The target is the protein with UniProt accession A7UA95.

Target sequence: ASLSLLSISDLVPDLQFIFFWMSNAIEILYFIQQKSPAYMQTIELMDDKAGSKESLLSATISANEEAMTILEEVIMYTFQQCVYYITKTLYVVLPGLLDCNPFGTEPSSEQCRRAAGVCVCAVCVMPEAVRRVVSVFQTTSDLLQQYQVHSEIQSQMFAYLFFFTNVSLFNQLIDKGPARGWFQRSRVLQIQASVKILLDWAKGAGHNHLAQKFFAKFCSTVTILASPPQQLSQMSWKALCAEHPSLKPVQLHRILTQYQLMAELGPLPIWQPSSEDEAYIYRTVDLLESFENH

Starting minibinder: SPELRELLKEAAEILYEAIELALKLGDPELFRELLLAIAELIRLAVELKRKGDPEILKRAKELIEKLREILEKARELLEK

Computed backbone of the complex, before any changes:
């Protein structure tokens, strides 16, 4: 069949397996780290064969270091495999955020209108495209909690997922936006509303700081595009660069160019790039971000 | 695939017992051998899920047999 969309629910059994092994490797690593000093002290207290005691200590240190190295490799590998499966799903579902209309979705007639004002009703009106993306993040969170994965690893995973989301949406917007009409103000406001749903999820899940850091480029782009002309036209190039440090000069220039076209504005002197940035813009032809760069 | 799921469930049961025995510290080489076998099995299981290659399934079965042998050695060491 031509159905290439994968639901994250179809991958849960594979993710459960990988999270199981990752969590176990983390727990064993932690156990070794906690017990190693006590074990070394036990060896130190042995009366037998004083010269053999030093050899045993050396062998034990070496074995513990080797075991920790192997466990760290397992953790890295399983982490990468989790990310692979999750981002494979994200890659497929993320573009839908750019095409959906969160404002135009009314509750279905009788049932949802009667429930207006409750959380169930809000879920019923959420565009399917947004639901699919949030479901990936929520399922990931649920699995990490189910297997009691260490919080540092959880943070690294969501940091990467927000980074991946950032790159995917930014590249789609830059590459396909002109042809798809995604720079029109009504569309940008719809995109902003859809992104806010994901950001609200991140805040409620305790990952707001990760979203702010790793989802910054796309969010800055949407913030600029959604700004009223009266506010944005008062900001100089230098001020815009300072307010949006996640955007490269060539990217900011492209975004402002699209803004001018959408708002039917002529060139604004206040938006003229600095001499340094202008030279950079002429040298830099690649507007897109790499999924390898974080 | 039902065969892959049974292999992975079997491997998980062996692993839990093997790790407990290895952590009681009888033999650093046995501990290392268990960890390497586990790491290889995880890699094979993920590859088998992606590709479904019968050669990978055969390697996974051979590795489970090796893991059982390591587990039996660990049990014998603890009885001493």
């Amino acid at each position: 069949a031509s159905l290439s969309l994968l639901s994250i629910s179809d991958l849960v059994p594979d993710l459960q397996f990988i999270f199981f092994w990752m969590s176990n490797a983390i727990e064993i690593l932690y156990f070794i780290q906690q017990k190693s000093p006590a074990y070394m002290q036990t060896i130190e207290l042995m009366d037998d064969k004083a010269g053999s005691k030093e050899s045993l200590l050396s062998a034990t240190i070496s074995a513990n270091e080797e075991a920790m190295t192997i466990l760290e490799e397992v953790i890295m590998y399983t982490f990468q495999q989790c990310v692979y499966y999750i981002t494979k799903t994200l890659y497929v579902v993320l573009p839908g955020l750019l095409d959906c209309n969160p404002f135009g979705t009314e509750p279905s007639s009788e049932q949802c209108r009667r429930a207006a004002g409750v959380c169930v009703c809000a879920v019923c009106v959420m565009p399917e495209a947004v639901r699919r993306v949030v479901s990936v993040f929520q399922t990931t969170s649920d699995l990490l909690q189910q297997y009691q994965v260490h919080s540092e690893i959880q943070s690294q995973m969501f940091a990467y997922l927000f980074f991946f989301t950032n790159v995917s949406l930014f590249n789609q917007l830059i590459d396909k936006g002109p042809a798809r009409g995604w720079f029109q103000r009504s569309r940008v406001l719809q995109i902003q509303a859809s992104v806010k749903i994901l950001l609200d999820w991140a805040k409620g899940a305790g990952h707001n700081h990760l979203a702010q850091k790793f989802f910054a480029k796309f969010c800055s782009t949407v913030t600029i595009l959604a700004s009223p002309p009266q506010q944005l036209s008062q900001m100089s190039w230098k001020a815009l660069c300072a307010e949006h440090p996640s955007l490269k000069p060539v990217q900011l220039h492209r975004i402002l160019t699209q803004y001018q076209l959408m708002a039917e504005l002529g060139p604004l002197p206040i938006w003229q790039p600095s001499s340094e940035d202008e030279a950079y813009i002429y040298r830099t032809v690649d507007l897109l971000e790499s999924f390898e760069n974080h | 695939s039902p065969e892959l799921r049974e292999l992975l469930k079997e491997a998980a049961e062996i692993l839990y017992e093997a790790i407990e025995l290895a952590l009681k510290l009888g033999d650093p080489e046995l501990f290392r051998e268990l960890l390497l076998a586990i790491a290889e099995l995880i890699r094979l299981a993920v590859e088998l899920k992606r590709k479904g290659d019968p050669e990978i399934l055969k390697r996974a079965k051979e590795l489970i047999e090796k893991l059982r042998e390591i587990l039996e050695k660990a049990r014998e060491l603890l009885e001493k």

All structures and changes in binding described here are computed, not measured.

Lys9→Leu + Tyr16→Arg likely makes a poorer binder than the template, meaning the best design so far, here the starting one. Both positions are in helix 1, where Lys9 has no steady partner and Tyr16 hydrogen-bonds to target Asn24. Losing that bond could matter, but the candidate cannot be placed reliably on the target, and neither mutation is kept.

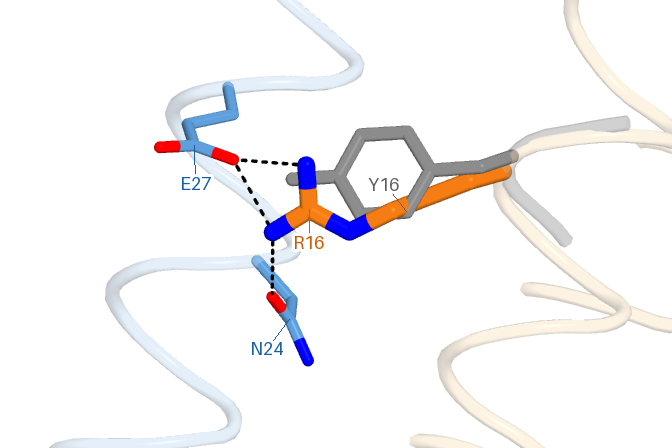
Tyr16→Arg near target Asn24 and Glu27 (blue), with the old side chain gray, the new one orange and the old binder laid onto the new pose. In every panel, a dashed line is a polar contact in that particular model; a bond that most other predictions lack is treated as absent in the text.

Should Leu25→Met + Ala39→Tyr + Lys49→His be adopted, the target is expected to be held more weakly. In the template, loop residue Leu25 grazes target Tyr39, while on helix 2 Ala39 grazes target Val74 and Lys49 forms a salt bridge with target Asp14. A mostly neutral histidine would weaken that pairing, and tyrosine may be too large for the alanine's space. The new pose is too uncertain to tell, and the template stands.

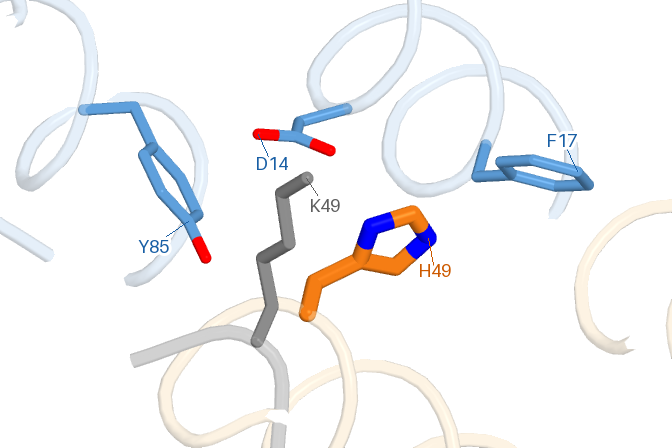
Lys49→His beside target Asp14, Phe17 and Tyr85.

With Tyr16→Arg alone in place, the binder is predicted to underperform the template. No dependable pose emerges, but the comparison isolates the mutation: in the starting design, tyrosine's ring and hydrogen bond to target Asn24 seem to serve better than a flexible, charged side chain. Tyr16 stays.

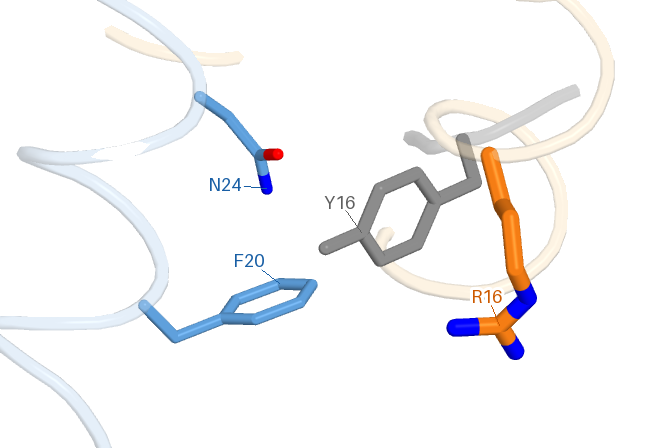
Tyr16→Arg beside target Phe20 and Asn24.

Relative to the template, Phe31→Tyr is predicted to bind far better. The binder's Phe31, early in helix 2, has no stable contact, whereas the tyrosine lies against target Phe31, Tyr39 and Thr60 and hydrogen-bonds to target Asn64. Nearby, the binder's Asp27 backbone bonds to target Tyr39 and its Pro28 meets target Ile43, while its Arg32 trades a salt bridge with target Glu66 for contact with target Ala59. The added hydroxyl may help reseat this whole end of the binder. This candidate becomes the template.

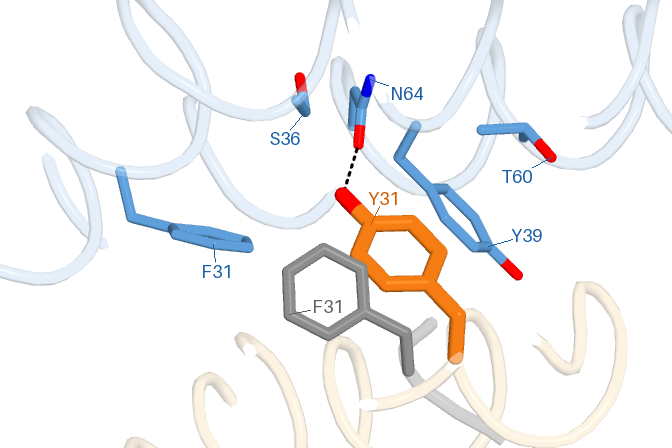
Phe31→Tyr among target Phe31, Ser36, Tyr39, Thr60 and Asn64, with the old binder laid onto the new pose.

Leu36→Ile likely gives a far poorer binder than the template. On helix 2, leucine rests on target Ala63 and Glu66, and isoleucine keeps only Glu66. Binder Tyr31 also leaves target Phe31 and Tyr39, and binder Pro28 leaves target Ile43. Branching close to the backbone may shift the helix, at a cost that gains such as the restored Arg32 salt bridge to target Glu66 apparently cannot cover. Leu36 is retained.

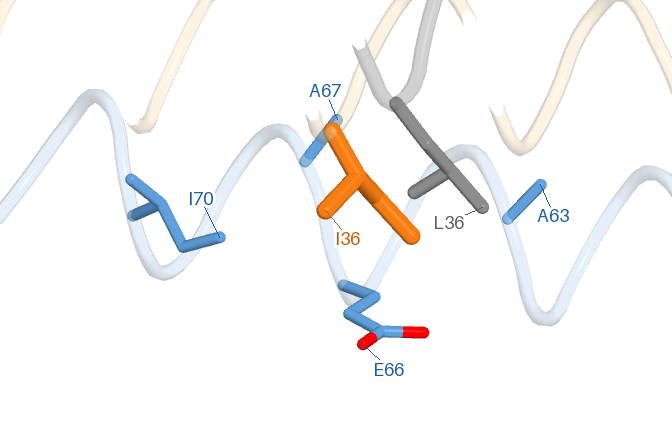
Leu36→Ile beside target Ala63, Glu66, Ala67 and Ile70.

Should Tyr31→Phe + Glu40→Lys be adopted, the target is expected to be held about equally tightly. The restored phenylalanine loses target Thr60 and the bond to Asn64, yet sits against target Phe31, Lys35 and Tyr39. Lys40, on helix 2, only skims target Glu66 and Ile70. Either the ring suffices once seated or the lysine offsets a loss, and the contacts do not settle which. The template is unchanged.

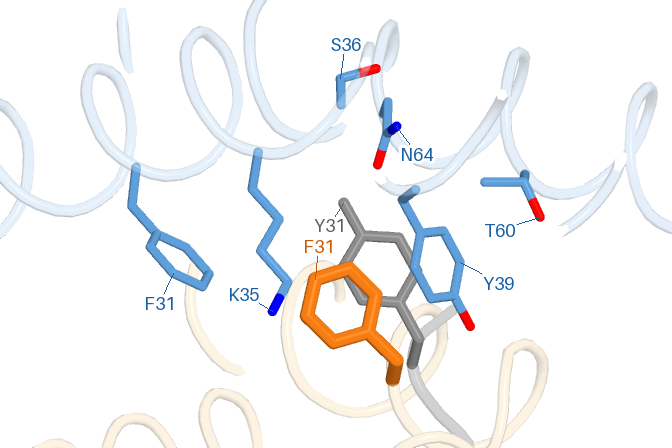
Tyr31→Phe among target Phe31, Lys35, Ser36, Tyr39, Thr60 and Asn64.

With Leu23→Glu + Val46→Ile in place, the binder is predicted to outbind the template. Glu23, in helix 1, keeps leucine's contact with target Phe31 and adds a backbone hydrogen bond to target Lys35. Ile46, in helix 2, meets target Trp21, Tyr77 and Thr78 as valine does, perhaps filling that largely aromatic site more fully. Binder Tyr31 loses its bond to target Asn64, suggesting that bond is dispensable. Both mutations carry forward, their separate contributions unknown.

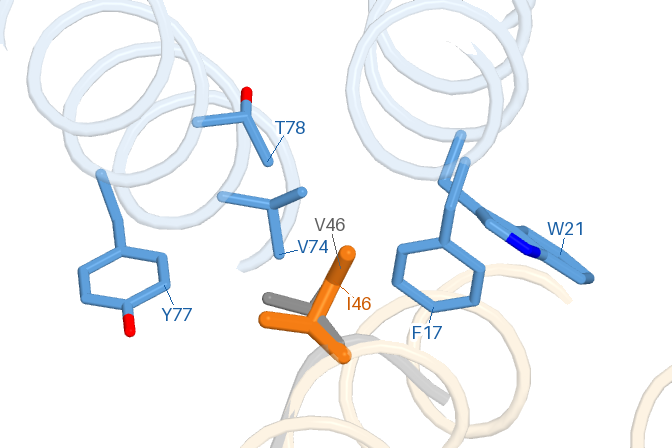
Val46→Ile among target Phe17, Trp21, Val74, Tyr77 and Thr78.

Relative to the template, Leu25→Trp + Asp27→Tyr + Glu29→Tyr + Ile38→Glu is predicted to bind far worse. The template's Leu25 and Glu29 lightly touch target Tyr39 and Leu56 respectively, its Asp27 backbone bonds to target Tyr39, and its Ile38 rests on target Ile28. Burying a charge against that isoleucine could be costly, as could crowding the loop and the start of helix 2 with large rings. No reliable pose supports either explanation, and the candidate is dropped.

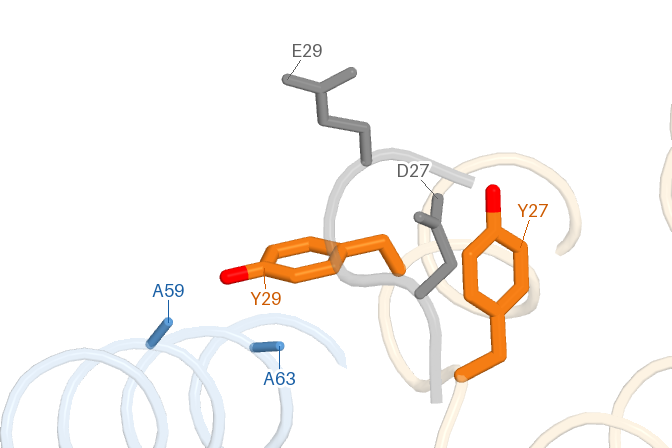
Glu29→Tyr + Asp27→Tyr with target Ala59 and Ala63, the old binder laid onto the new pose.

Tyr16→Ala + Glu23→Phe + Leu25→Ile likely yields a poorer binder than the template. Phe23 spreads across target Phe31, Ile32, Lys35 and Tyr39, and the Ile25 backbone bonds to that tyrosine. However, Ala16 gives up target Phe20, and the binder's Ala12, Leu15 and Ala22 lose target Trp21, Asn24 and Phe31 respectively. Losses along helix 1 may outweigh the gains, and the template stays.

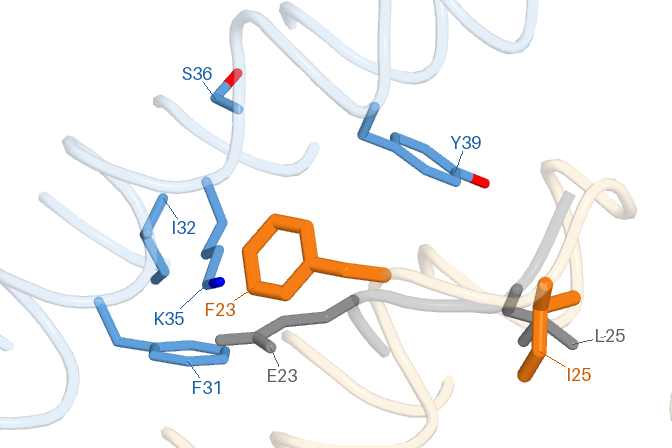
Glu23→Phe + Leu25→Ile near target Phe31, Ile32, Lys35, Ser36 and Tyr39, with the old binder laid onto the new pose.

Should Tyr16→Arg + Glu40→Lys + Lys49→Arg + Lys66→Glu be adopted, the target is expected to be held more tightly. In this template Lys49 contacts only target Phe17. Arg49 keeps that contact and forms a salt bridge with target Asp14, a plausible but unisolated source of the gain, given arginine's reach. Lys40 stays peripheral, and position 66, in helix 3, has no steady target partner.

Arg16 exchanges tyrosine's packing against target Phe20 for glancing contact with target Asn24 and Glu27. It may cost less than before because the template's Tyr16 already lacks the Asn24 bond, or the other mutations may mask its cost. All four enter the template.

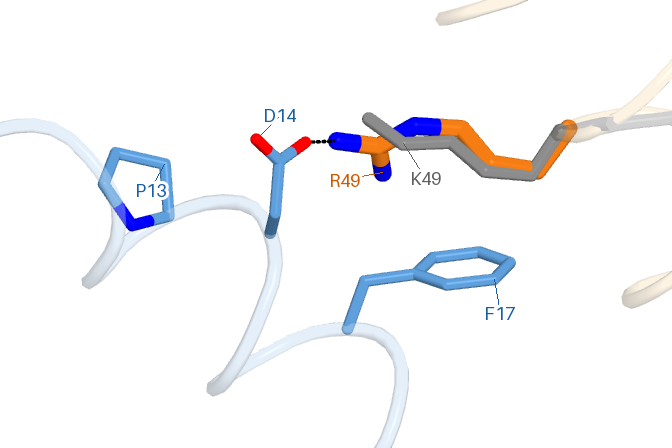
Lys49→Arg beside target Pro13, Asp14 and Phe17.

With Ala11→Val + Glu23→Arg + Lys80→Glu in place, the binder is predicted to fall far short of the template. Arg23 would remove the close approach of like charges between binder Glu23 and target Glu27, and the terminal Lys80 has no lasting contact to lose. Ala11, in helix 1, sits against target Trp21, where valine may not fit. Without a trustworthy pose this remains a guess, and none is kept.

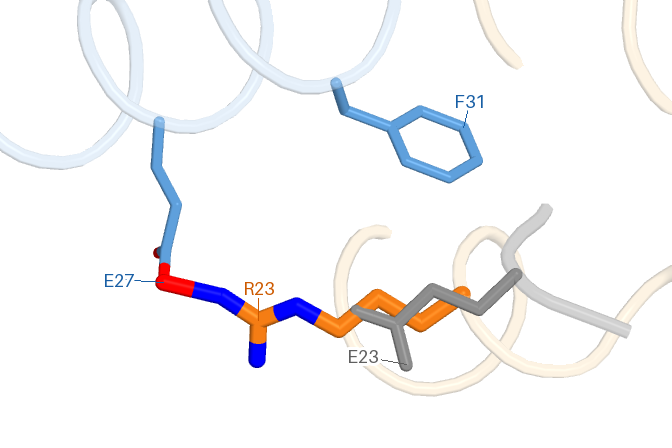
Glu23→Arg beside target Glu27 and Phe31.

Relative to the template, Ile19→His + Arg49→Phe + Arg50→Asp is predicted to bind about the same. His19, in helix 1, keeps target Ile28 and adds target Phe31. Phe49 forfeits the salt bridge but lies against target Asp14, Phe17 and Ile18, and Asp50 hydrogen-bonds to target Tyr77, which Arg50 hardly reaches. Gains and losses may cancel, and the template is retained.

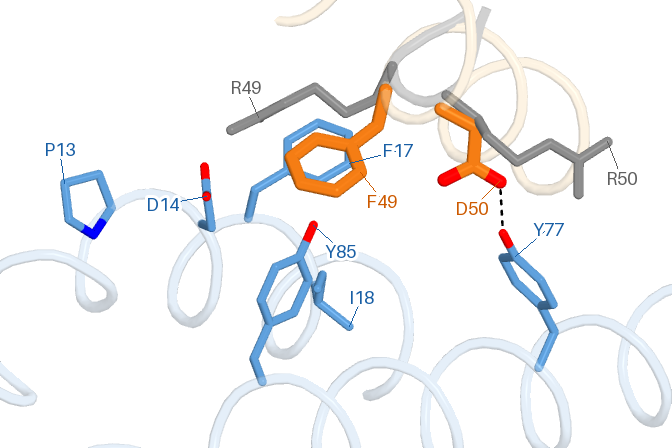
Arg49→Phe + Arg50→Asp near target Pro13, Asp14, Phe17, Ile18, Tyr77 and Tyr85.

Ala12→Phe + Arg43→Val likely makes a far poorer binder than the template. Ala12, in helix 1, nestles against target Phe20 and Trp21, probably leaving no room for another ring. Arg43, in helix 2, stretches over target Ile70 and Val74, which a short valine might miss. The candidate has no clear pose to separate these effects and is set aside.

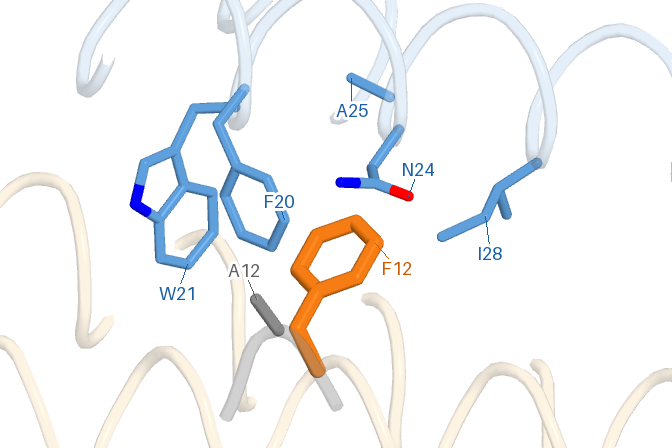
Ala12→Phe near target Phe20, Trp21, Asn24, Ala25 and Ile28, with the old binder laid onto the new pose.

Should Glu47→Trp + Arg59→Glu + Ile64→Phe be adopted, the target is expected to be held more weakly. Neither position 47 in helix 2 nor positions 59 and 64 in helix 3 engage the target steadily, before or after. Binder Leu35 loses target Ile32, hinting at an indirect shift, but the contacts explain little. These mutations are not kept.

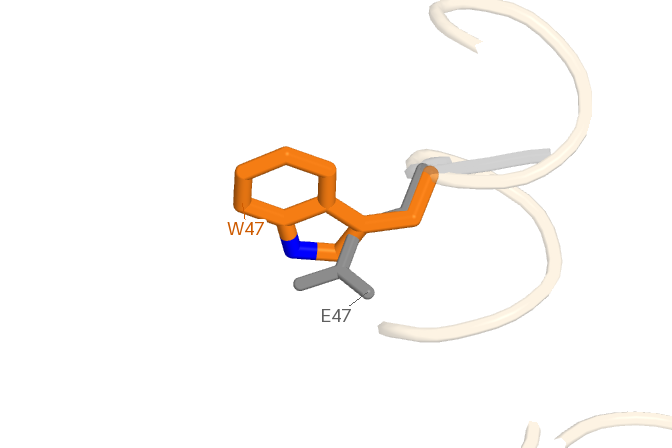
Glu47→Trp, with no target residue close enough to be drawn.

The best design overall, predicted to bind far better than the start, carries Tyr16→Arg + Leu23→Glu + Phe31→Tyr + Glu40→Lys + Val46→Ile + Lys49→Arg + Lys66→Glu.

Final sequence: SPELRELLKEAAEILREAIELAEKLGDPELYRELLLAIAKLIRLAIELRRKGDPEILKRAKELIEELREILEKARELLEK

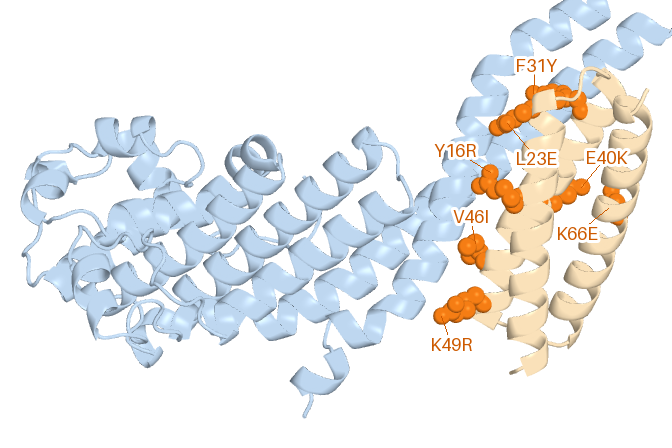
The final complex, with the target pale blue, the binder pale orange and side chains that differ from the start as orange spheres.

The predictions favor a binder that lays a mostly nonpolar face of helices 1 and 2 along the target's helices. At one end, they favor an aromatic ring at position 31 against target Phe31 and Tyr39, with tyrosine the best supported, and leucine rather than isoleucine at 36. In the middle, binder Ile19, Leu35, Ile38 and Ile42 cover target Ile28, Ile32 and Val74, and the long Arg43 lies over target Ile70. At the other end, they favor a branched hydrophobic residue such as Ile46 against target Trp21 and Tyr77, and Arg49 spanning target Asp14 and Phe17, though a combination containing His19, Phe49 and Asp50 does about as well.

On the weaker evidence of combined mutations, the predictions favor keeping binder positions 11, 12 and 39 small, and avoiding a charge at 38 or a cluster of bulky rings around the loop between helices 1 and 2.